The site on the head-to-tail stopper posed a mixed chemical problem. Its strands and loops placed hydrophobic side chains and exposed backbone among acidic and basic groups, so a binder had to cover the greasy patches while leaving the polar atoms with partners or access to water.

The target sequence was: MSFGASTVTFVVHTDGATPGELGTYPQVKTEVSAPGCRHRPLTFQETAELQFDVATQIWKTTLPVGEYSPTLLSQIRAVQPDDTIRVDGVEYSIIGGVQIFDDFAGPFKATIISKRHIG

The starting design, a 71-residue minibinder, was: GNLSPEELAAARDAAEERREIIRYLRNALRNIDRHLKKVRPGSPRARDLESDRRIAQVLLDLFERVDAADQ

Backbone model:
């Protein structure tokens, strides 16, 4: 089951396979695409009383993670709270990471809240 | 008067989504706090996470207030 027609591209930073000269792992940037998503601004009713910045939009994304391969799901689980997503060429900053929701059969959907600055 | 079956279903659906968002925001605050322990204090990443934390808290307070009023 899909939630919509949007493809969400995650920009994920992971450790490289080999430690660098300082004994730390260099960060590798990976882009991971997740189809079948719904990506929408929070509705007026959901955000009517927000007073912190009129130039910031808050968005909600729903992902059909129950339809994804185990590999794609694992990559989505690795997303960090300060990672970004890109939808239709627009980048959004994730607020607090990805939340995966289970039903009786396992992972069913995931939710992301994100922000975009409108200048 | 009583709400129609359609109106009752819509109200239940909205309340369920609102509670989902509340659960998300509570976990987001925990995730942000956990991640802040791993980044350098005062760094650009730390400042971005602190900004996100403030946004998440404002949103959570808003949705919790709406949820309480709906009861």
């Amino acid at each position: 089951m899909s939630f919509g027609a949007s493809t969400v591209t995650f920009v994920v930073h992971t450790d490289g396979a080999t430690p660098g000269e300082l004994g730390t792992y260099p960060q590798v940037k990976t882009e991971v695409s997740a189809p079948g998503c719904r990506h929408r601004p929070l509705t007026f009713q959901e955000t009517a009383e927000l007073q912190f910045d009129v130039a910031t939009q808050i968005w909600k994304t729903t992902l059909p993670v129950g339809e994804y391969s185990p590999t794609l799901l694992s990559q989505i689980r690795a997303v960090q709270p300060d990672d970004t997503i890109r939808v239709d060429g627009v980048e959004y900053s994730i607020i607090g990471g990805v939340q995966i929701f289970d039903d009786f059969a396992g992972p069913f959907k995931a939710t992301i809240i994100s922000k975009r600055h409108i200048g | 008067g009583n709400l129609s079956p359609e109106e009752l279903a819509a109200a239940r659906d909205a309340a369920e989504e609102r509670r989902e968002i509340i659960r998300y925001l509570r976990n987001a605050l925990r995730n942000i706090d956990r991640h802040l322990k791993k980044v350098r204090p005062g760094s650009p990443r730390a400042r971005d996470l602190e900004s996100d934390r403030r946004i998440a808290q404002v949103l959570l307070d808003l949705f919790e207030r709406v949820d309480a009023a709906d009861q």

All structures and binding effects described here came from computation, and none was measured at the bench.

The binder met the target with two helices. On the first, Glu17 and Glu20 paired with the target's Arg40, Lys60 and Lys109, and later turns lay along the target's Ile95 to Gln99. On the second, hydrophobic side chains covered the target's Leu42, Leu50 and Phe52, while charged ones reached its Glu49, Asp82 and Lys115. Each mutant was built on the best design so far, called the working design, and compared with it. All substitutions were in the binder.

## Position 24

The binder bearing tyrosine 24 to threonine was predicted to outperform the starting design. On the first helix, the tyrosine had hydrogen-bonded to the target backbone at Ile95, Gly97 and Ile113 and packed against Gln99, Thr111, Ile112 and Ile113. Threonine touched only Gln99 and Thr111, hydrogen-bonding to the latter, while the binder's Glu20 switched from bonding with Thr111 to packing against it. Lost contacts hardly explained a gain, but a small hydroxyl-bearing residue may have fitted against the strands more easily than a bulky ring. This mutant became the working design.

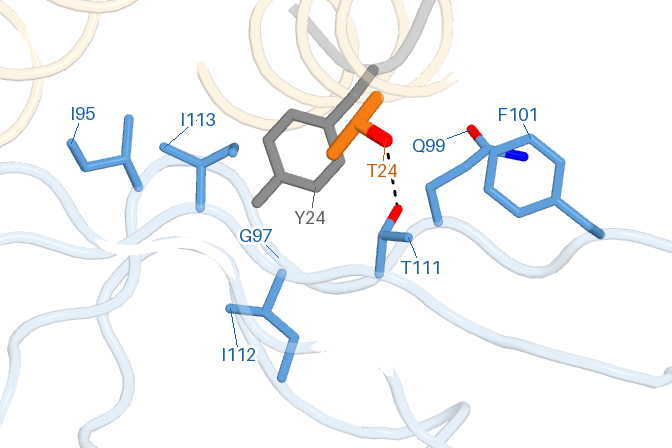
Tyrosine 24 (old side chain, gray) to threonine (new, orange), with target residues in blue, including Ile95, Gln99, Thr111 and Ile113. Dashes in these pictures mark polar contacts in a single prediction; a bond that most other predictions lack is treated as absent in the text.

## Position 52

Changing aspartate 52 to serine seemed not to matter for predicted binding. This second-helix residue still packed on the target's Ile95, and its salt bridge to Lys115 became a hydrogen bond, suggesting that a neutral polar partner was enough. The binder's Glu17 also lost a salt bridge to the target's Arg38. Aspartate stayed.

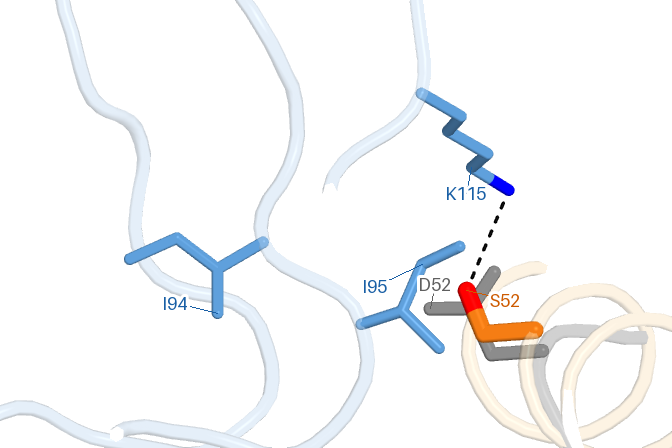
Aspartate 52 to serine, with the target's Ile94, Ile95 and Lys115.

## Positions 24 and 62

The computed call for threonine 24 to tyrosine with leucine 62 to valine was a loss. Tyrosine recovered its hydrogen bonds to the target backbone, while the shorter valine, on the second helix, lost leucine's packing on the target's Glu49 and Leu50. The first mutant made tyrosine a suspect, though valine's share was unknown. Neither was kept.

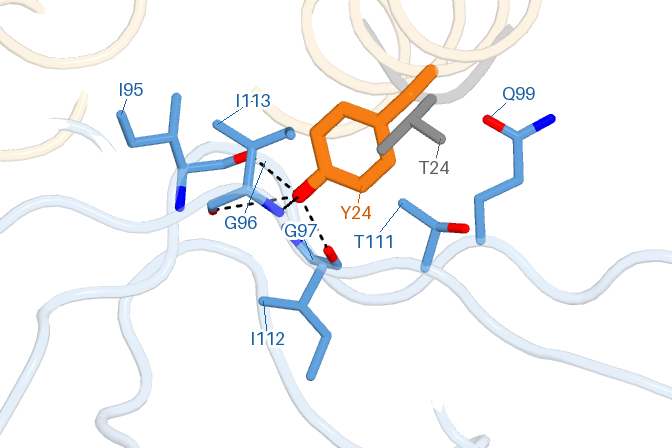
Threonine 24 to tyrosine, with the target's Ile95, Gly97, Gln99, Thr111 and Ile113.

## Positions 24 and 62 again

The binder bearing threonine 24 to tyrosine and leucine 62 to isoleucine was predicted to underperform the working design. Tyrosine again reached the target backbone, and isoleucine held on to the target's Leu50 but not Glu49. Keeping some packing at 62 did not rescue the pair, which was set aside.

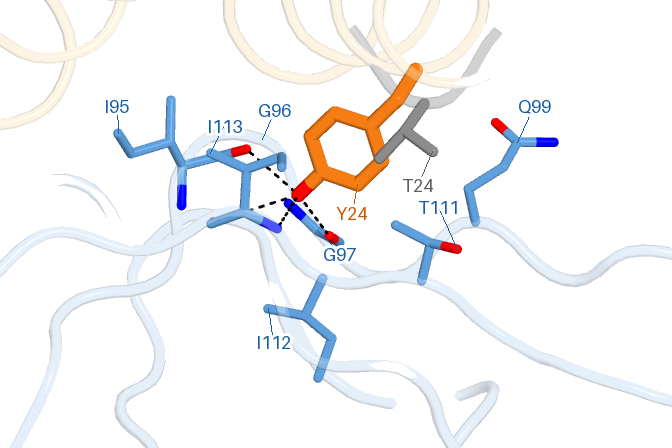
Threonine 24 to tyrosine, near the target's Ile95, Gly96, Gly97, Gln99 and Ile113.

## Position 62

On its own, leucine 62 to isoleucine appeared to make no difference to modelled binding. Isoleucine packed on the target's Glu49, and the binder's Val58 picked up the contact with Leu50. Leucine stayed, but the comparison pointed to tyrosine as the cause of the preceding loss.

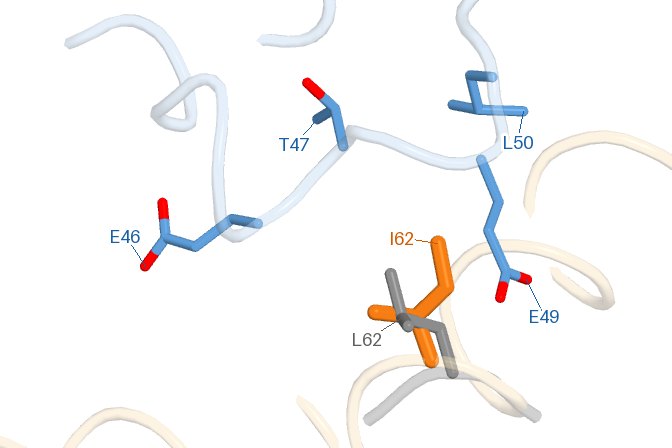
Leucine 62 to isoleucine, with the target's Glu46, Thr47, Glu49 and Leu50.

## Position 51

For serine 51 to aspartate, the binding prediction was no change. Neither side chain made lasting contact with the target from this spot on the second helix, so the added charge probably had little to act on. Serine was retained.

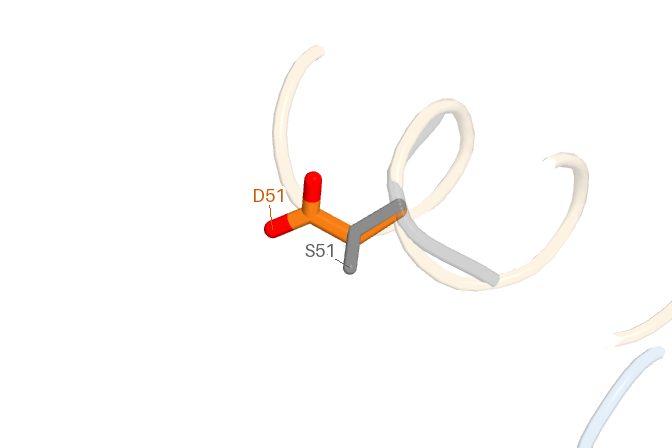
Serine 51 to aspartate, with no target residue near enough to be drawn.

## Positions 17 and 58

The binder bearing glutamate 17 to aspartate and valine 58 to tyrosine performed like the working design in the predictions. The shorter acid kept salt bridges to the target's Arg40 and Lys60, gave up Arg38, and no longer sat close to the like-charged Glu46. Tyrosine exchanged valine's packing on the target's Phe52 for Leu50 and hydrogen-bonded to the Glu46 backbone. These trades may have cancelled, and neither was adopted.

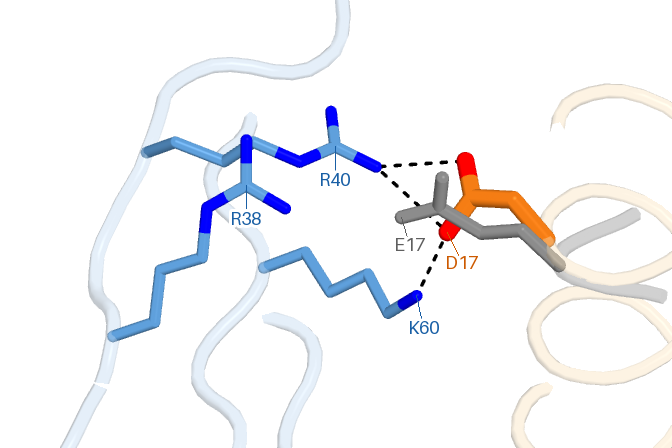
Glutamate 17 to aspartate, with the target's Arg38, Arg40 and Lys60.

## Positions 35 and 58

Together, histidine 35 to alanine and valine 58 to alanine seemed to help predicted binding. Histidine, late in the first helix, had packed on the target's Pro81, which alanine only grazed. Alanine 58 preserved the contact with the target's Phe52. Smaller side chains may have let the helices settle more comfortably, and alanine favors helix formation, but the contacts showed no clear cause and neither substitution was tested alone. Both entered the working design.

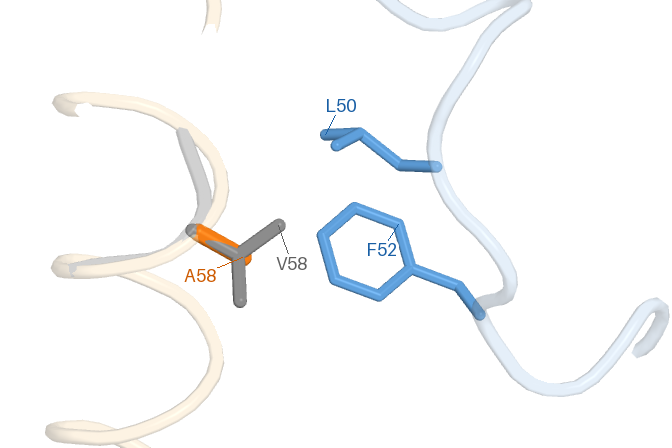
Valine 58 to alanine, with the target's Leu50 and Phe52.

## Position 62 again

The predicted verdict on leucine 62 to histidine was no change. Leucine had packed on the target's Thr47, Glu49 and Leu50, whereas histidine packed on Glu46 and hydrogen-bonded to the backbone of Gln45 and Glu46. Polar contacts apparently could stand in for hydrophobic ones here. Leucine remained.

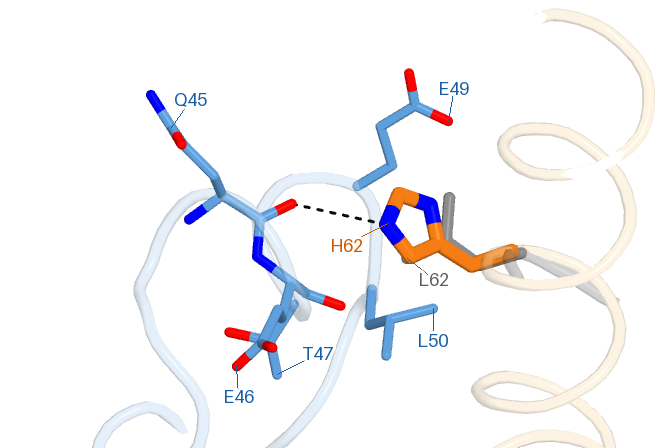
Leucine 62 to histidine, with the target's Gln45, Glu46, Thr47, Glu49 and Leu50.

## Positions 23 and 52

The binder bearing arginine 23 to glutamine and aspartate 52 to serine was computed to match the working design. Glutamine kept arginine's packing on the target's Phe101 and added Gln99. Serine made only glancing contact with the target's Ile94, Ile95 and Lys115, again suggesting that the salt bridge was dispensable. The pair was not carried forward.

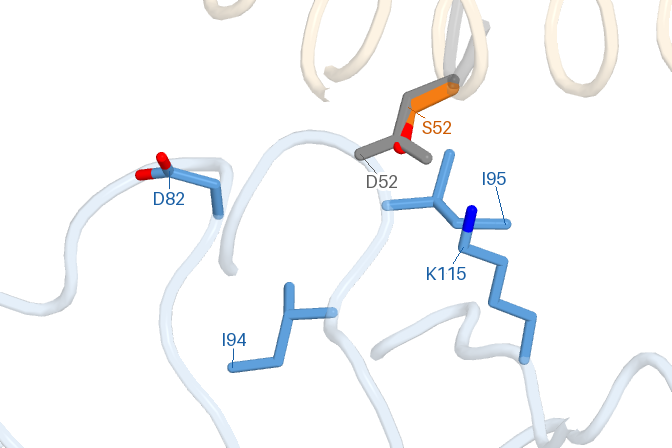
Aspartate 52 to serine, with the target's Asp82, Ile94, Ile95 and Lys115.

## Positions 45 and 52

Arginine 45 to asparagine, combined with aspartate 52 to phenylalanine, seemed to hurt predicted binding severely. The original second-helix residues had formed salt bridges to the target's Asp82 and Lys115, respectively. The mutant could not be placed on the target with confidence, so its contacts were unknown. Removing both charges or crowding a ring against the target's Ile95 might have been responsible. Both substitutions were discarded.

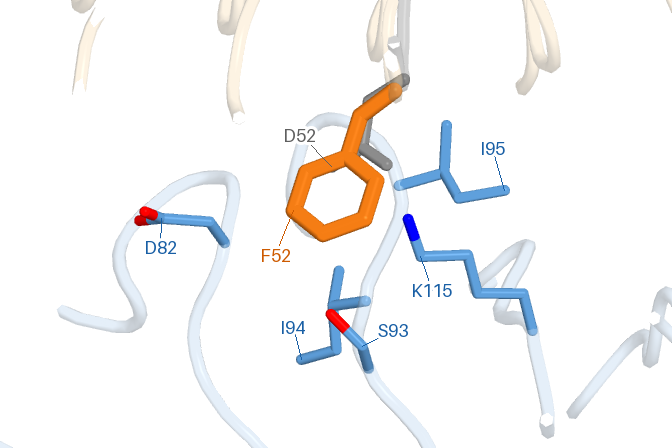
Aspartate 52 to phenylalanine, overlaid on the earlier design's pose, with the target's Asp82, Ile95 and Lys115.

## Positions 28 and 52

The computed call for alanine 28 to isoleucine with aspartate 52 to glutamate was a large loss. Alanine had rested on the target's Gly96, and isoleucine also reached Ile95, Gln99 and Ile113. Glutamate kept the Ile95 contact but lost the Lys115 salt bridge. Despite some new contacts elsewhere, the binder's Arg23 left the target's Phe101, and its Thr24 and Asn27 lost hydrogen bonds to Thr111 and the Val98 backbone. Extra bulk may have displaced the first helix, though neither substitution could be blamed alone. The mutant was dropped.

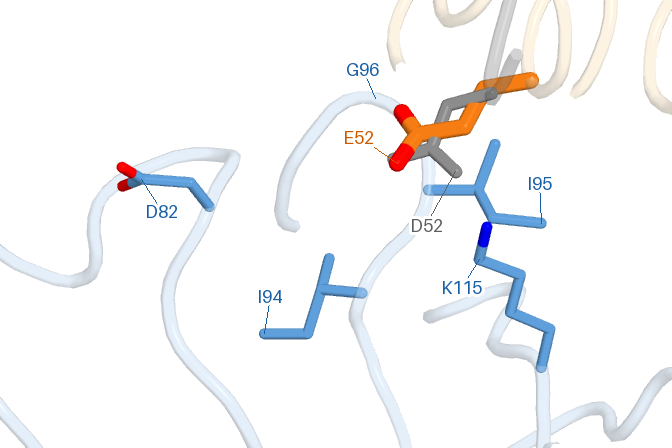
Aspartate 52 to glutamate, with the target's Asp82, Ile95, Gly96 and Lys115.

## Position 65

The binder bearing arginine 65 to tyrosine was expected to perform like the working design. The salt bridge from the second helix to the target's Glu49 vanished, as did the binder's Leu62 contact with that residue, and tyrosine found no stable partner. Ion pairs exposed to water often contribute little, which may have applied here. Arginine stayed.

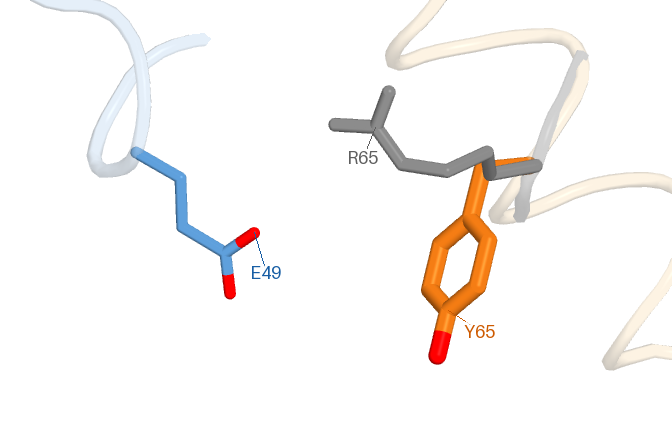
Arginine 65 to tyrosine, with the target's Glu49.

## Position 27

Asparagine 27 to tyrosine seemed not to affect modelled binding. From the first helix, asparagine had hydrogen-bonded to the target's Gln99 and Val98 backbone, while tyrosine simply packed on both residues. Those bonds may have been worth little more than bonds to water. Asparagine was kept.

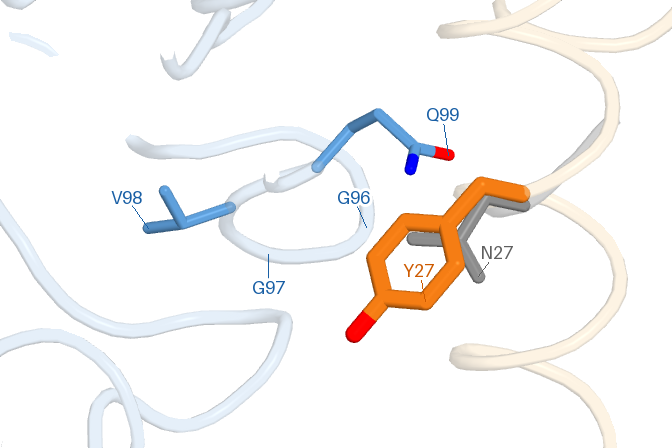
Asparagine 27 to tyrosine, with the target's Gly96, Gly97, Val98 and Gln99.

## Position 63

The binding forecast for phenylalanine 63 to tyrosine was no change. The second-helix ring still packed on the target's Leu42 but exchanged Glu46 for Phe44, and the binder's Leu62 lost touch with the target's Thr47 and Glu49. Either aromatic residue apparently covered Leu42 adequately, and phenylalanine remained.

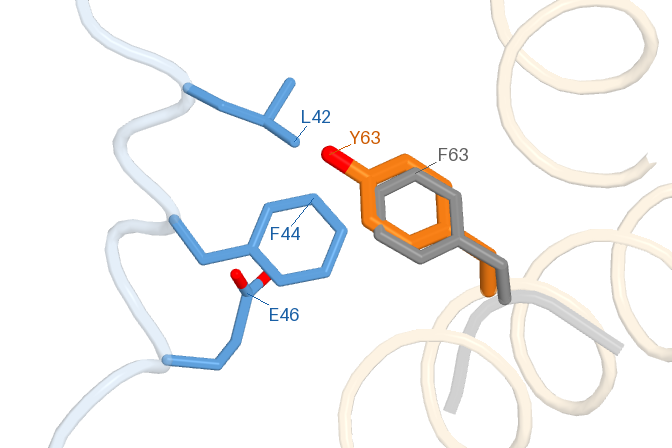
Phenylalanine 63 to tyrosine, with the target's Leu42, Phe44 and Glu46.

## Position 27 again

The binder bearing asparagine 27 to alanine was predicted to do about as well as the working design. Alanine still packed on the target's Gln99 without any of asparagine's hydrogen bonds. As with tyrosine, those bonds appeared optional, and the substitution was not adopted.

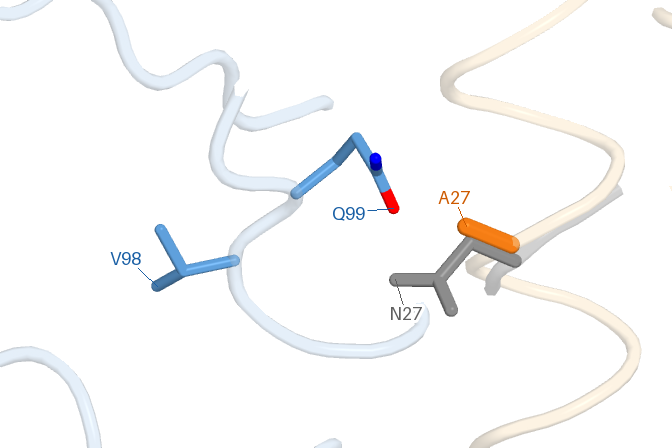
Asparagine 27 to alanine, with the target's Val98 and Gln99.

## Position 62 revisited

Leucine 62 to isoleucine, now alongside alanines 35 and 58, seemed neutral for computed binding. Isoleucine kept the target's Glu49 and Leu50 but lost Thr47, and the binder's Leu59 slipped off the target's Phe52. The patch appeared tolerant of small shifts in packing, and leucine stayed.

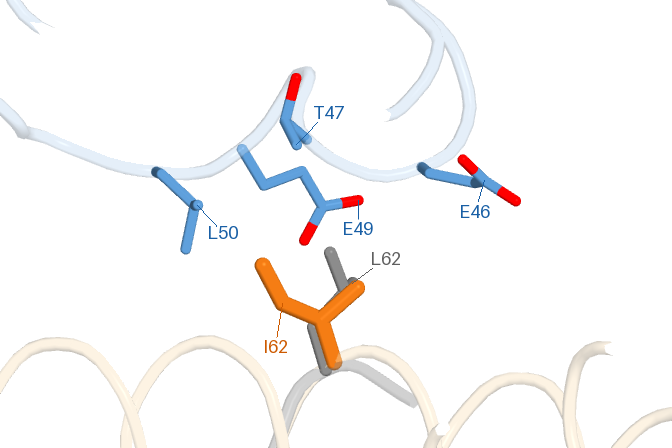
Leucine 62 to isoleucine, beside the target's Glu46, Thr47, Glu49 and Leu50.

## The resulting design

The best design overall carried tyrosine 24 to threonine, histidine 35 to alanine and valine 58 to alanine. It was predicted to bind far better than the start, with a confidently modelled interface.

Its sequence was: GNLSPEELAAARDAAEERREIIRTLRNALRNIDRALKKVRPGSPRARDLESDRRIAQALLDLFERVDAADQ

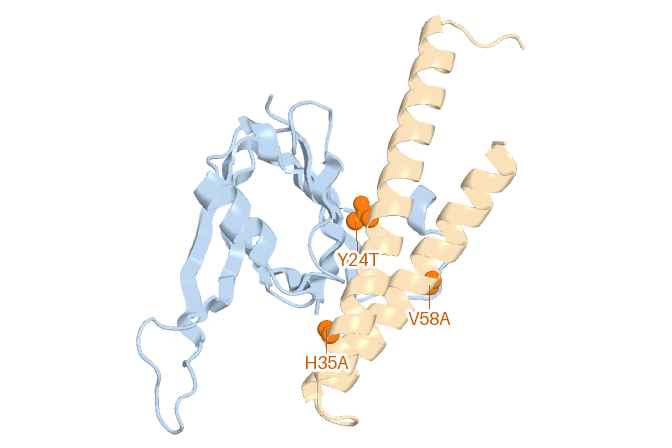
The whole final complex, with the target in pale blue, the binder in pale orange and the side chains that differ from the start as orange spheres.

## What the target wanted

On the binder's first helix, the predictions favored acids at 17 and 20 facing the target's Arg40, Lys60 and Lys109, a small polar threonine at 24 against Gln99 and Thr111, and alanine at 28 over Gly96. On the second, hydrophobic residues at 55, 59, 62 and 63 covered the target's Leu42, Leu50 and Phe52, while Arg45 paired with Asp82, and aspartate or serine at 52 sat beside Lys115. Alanines at 35 and 58 were favored as a pair. Binder positions 20, 55 and 59 were never varied, so their roles rested on modelled contacts alone, whereas 27, 51, 62 and 65 tolerated change.

The predictions argued against tyrosine at 24 and strongly against pairing a larger residue at 52 with either isoleucine at 28 or asparagine at 45. Overall, they favored compact side chains near the target's Ile95 and Gly96, where added bulk accompanied every loss, even when it made more contacts.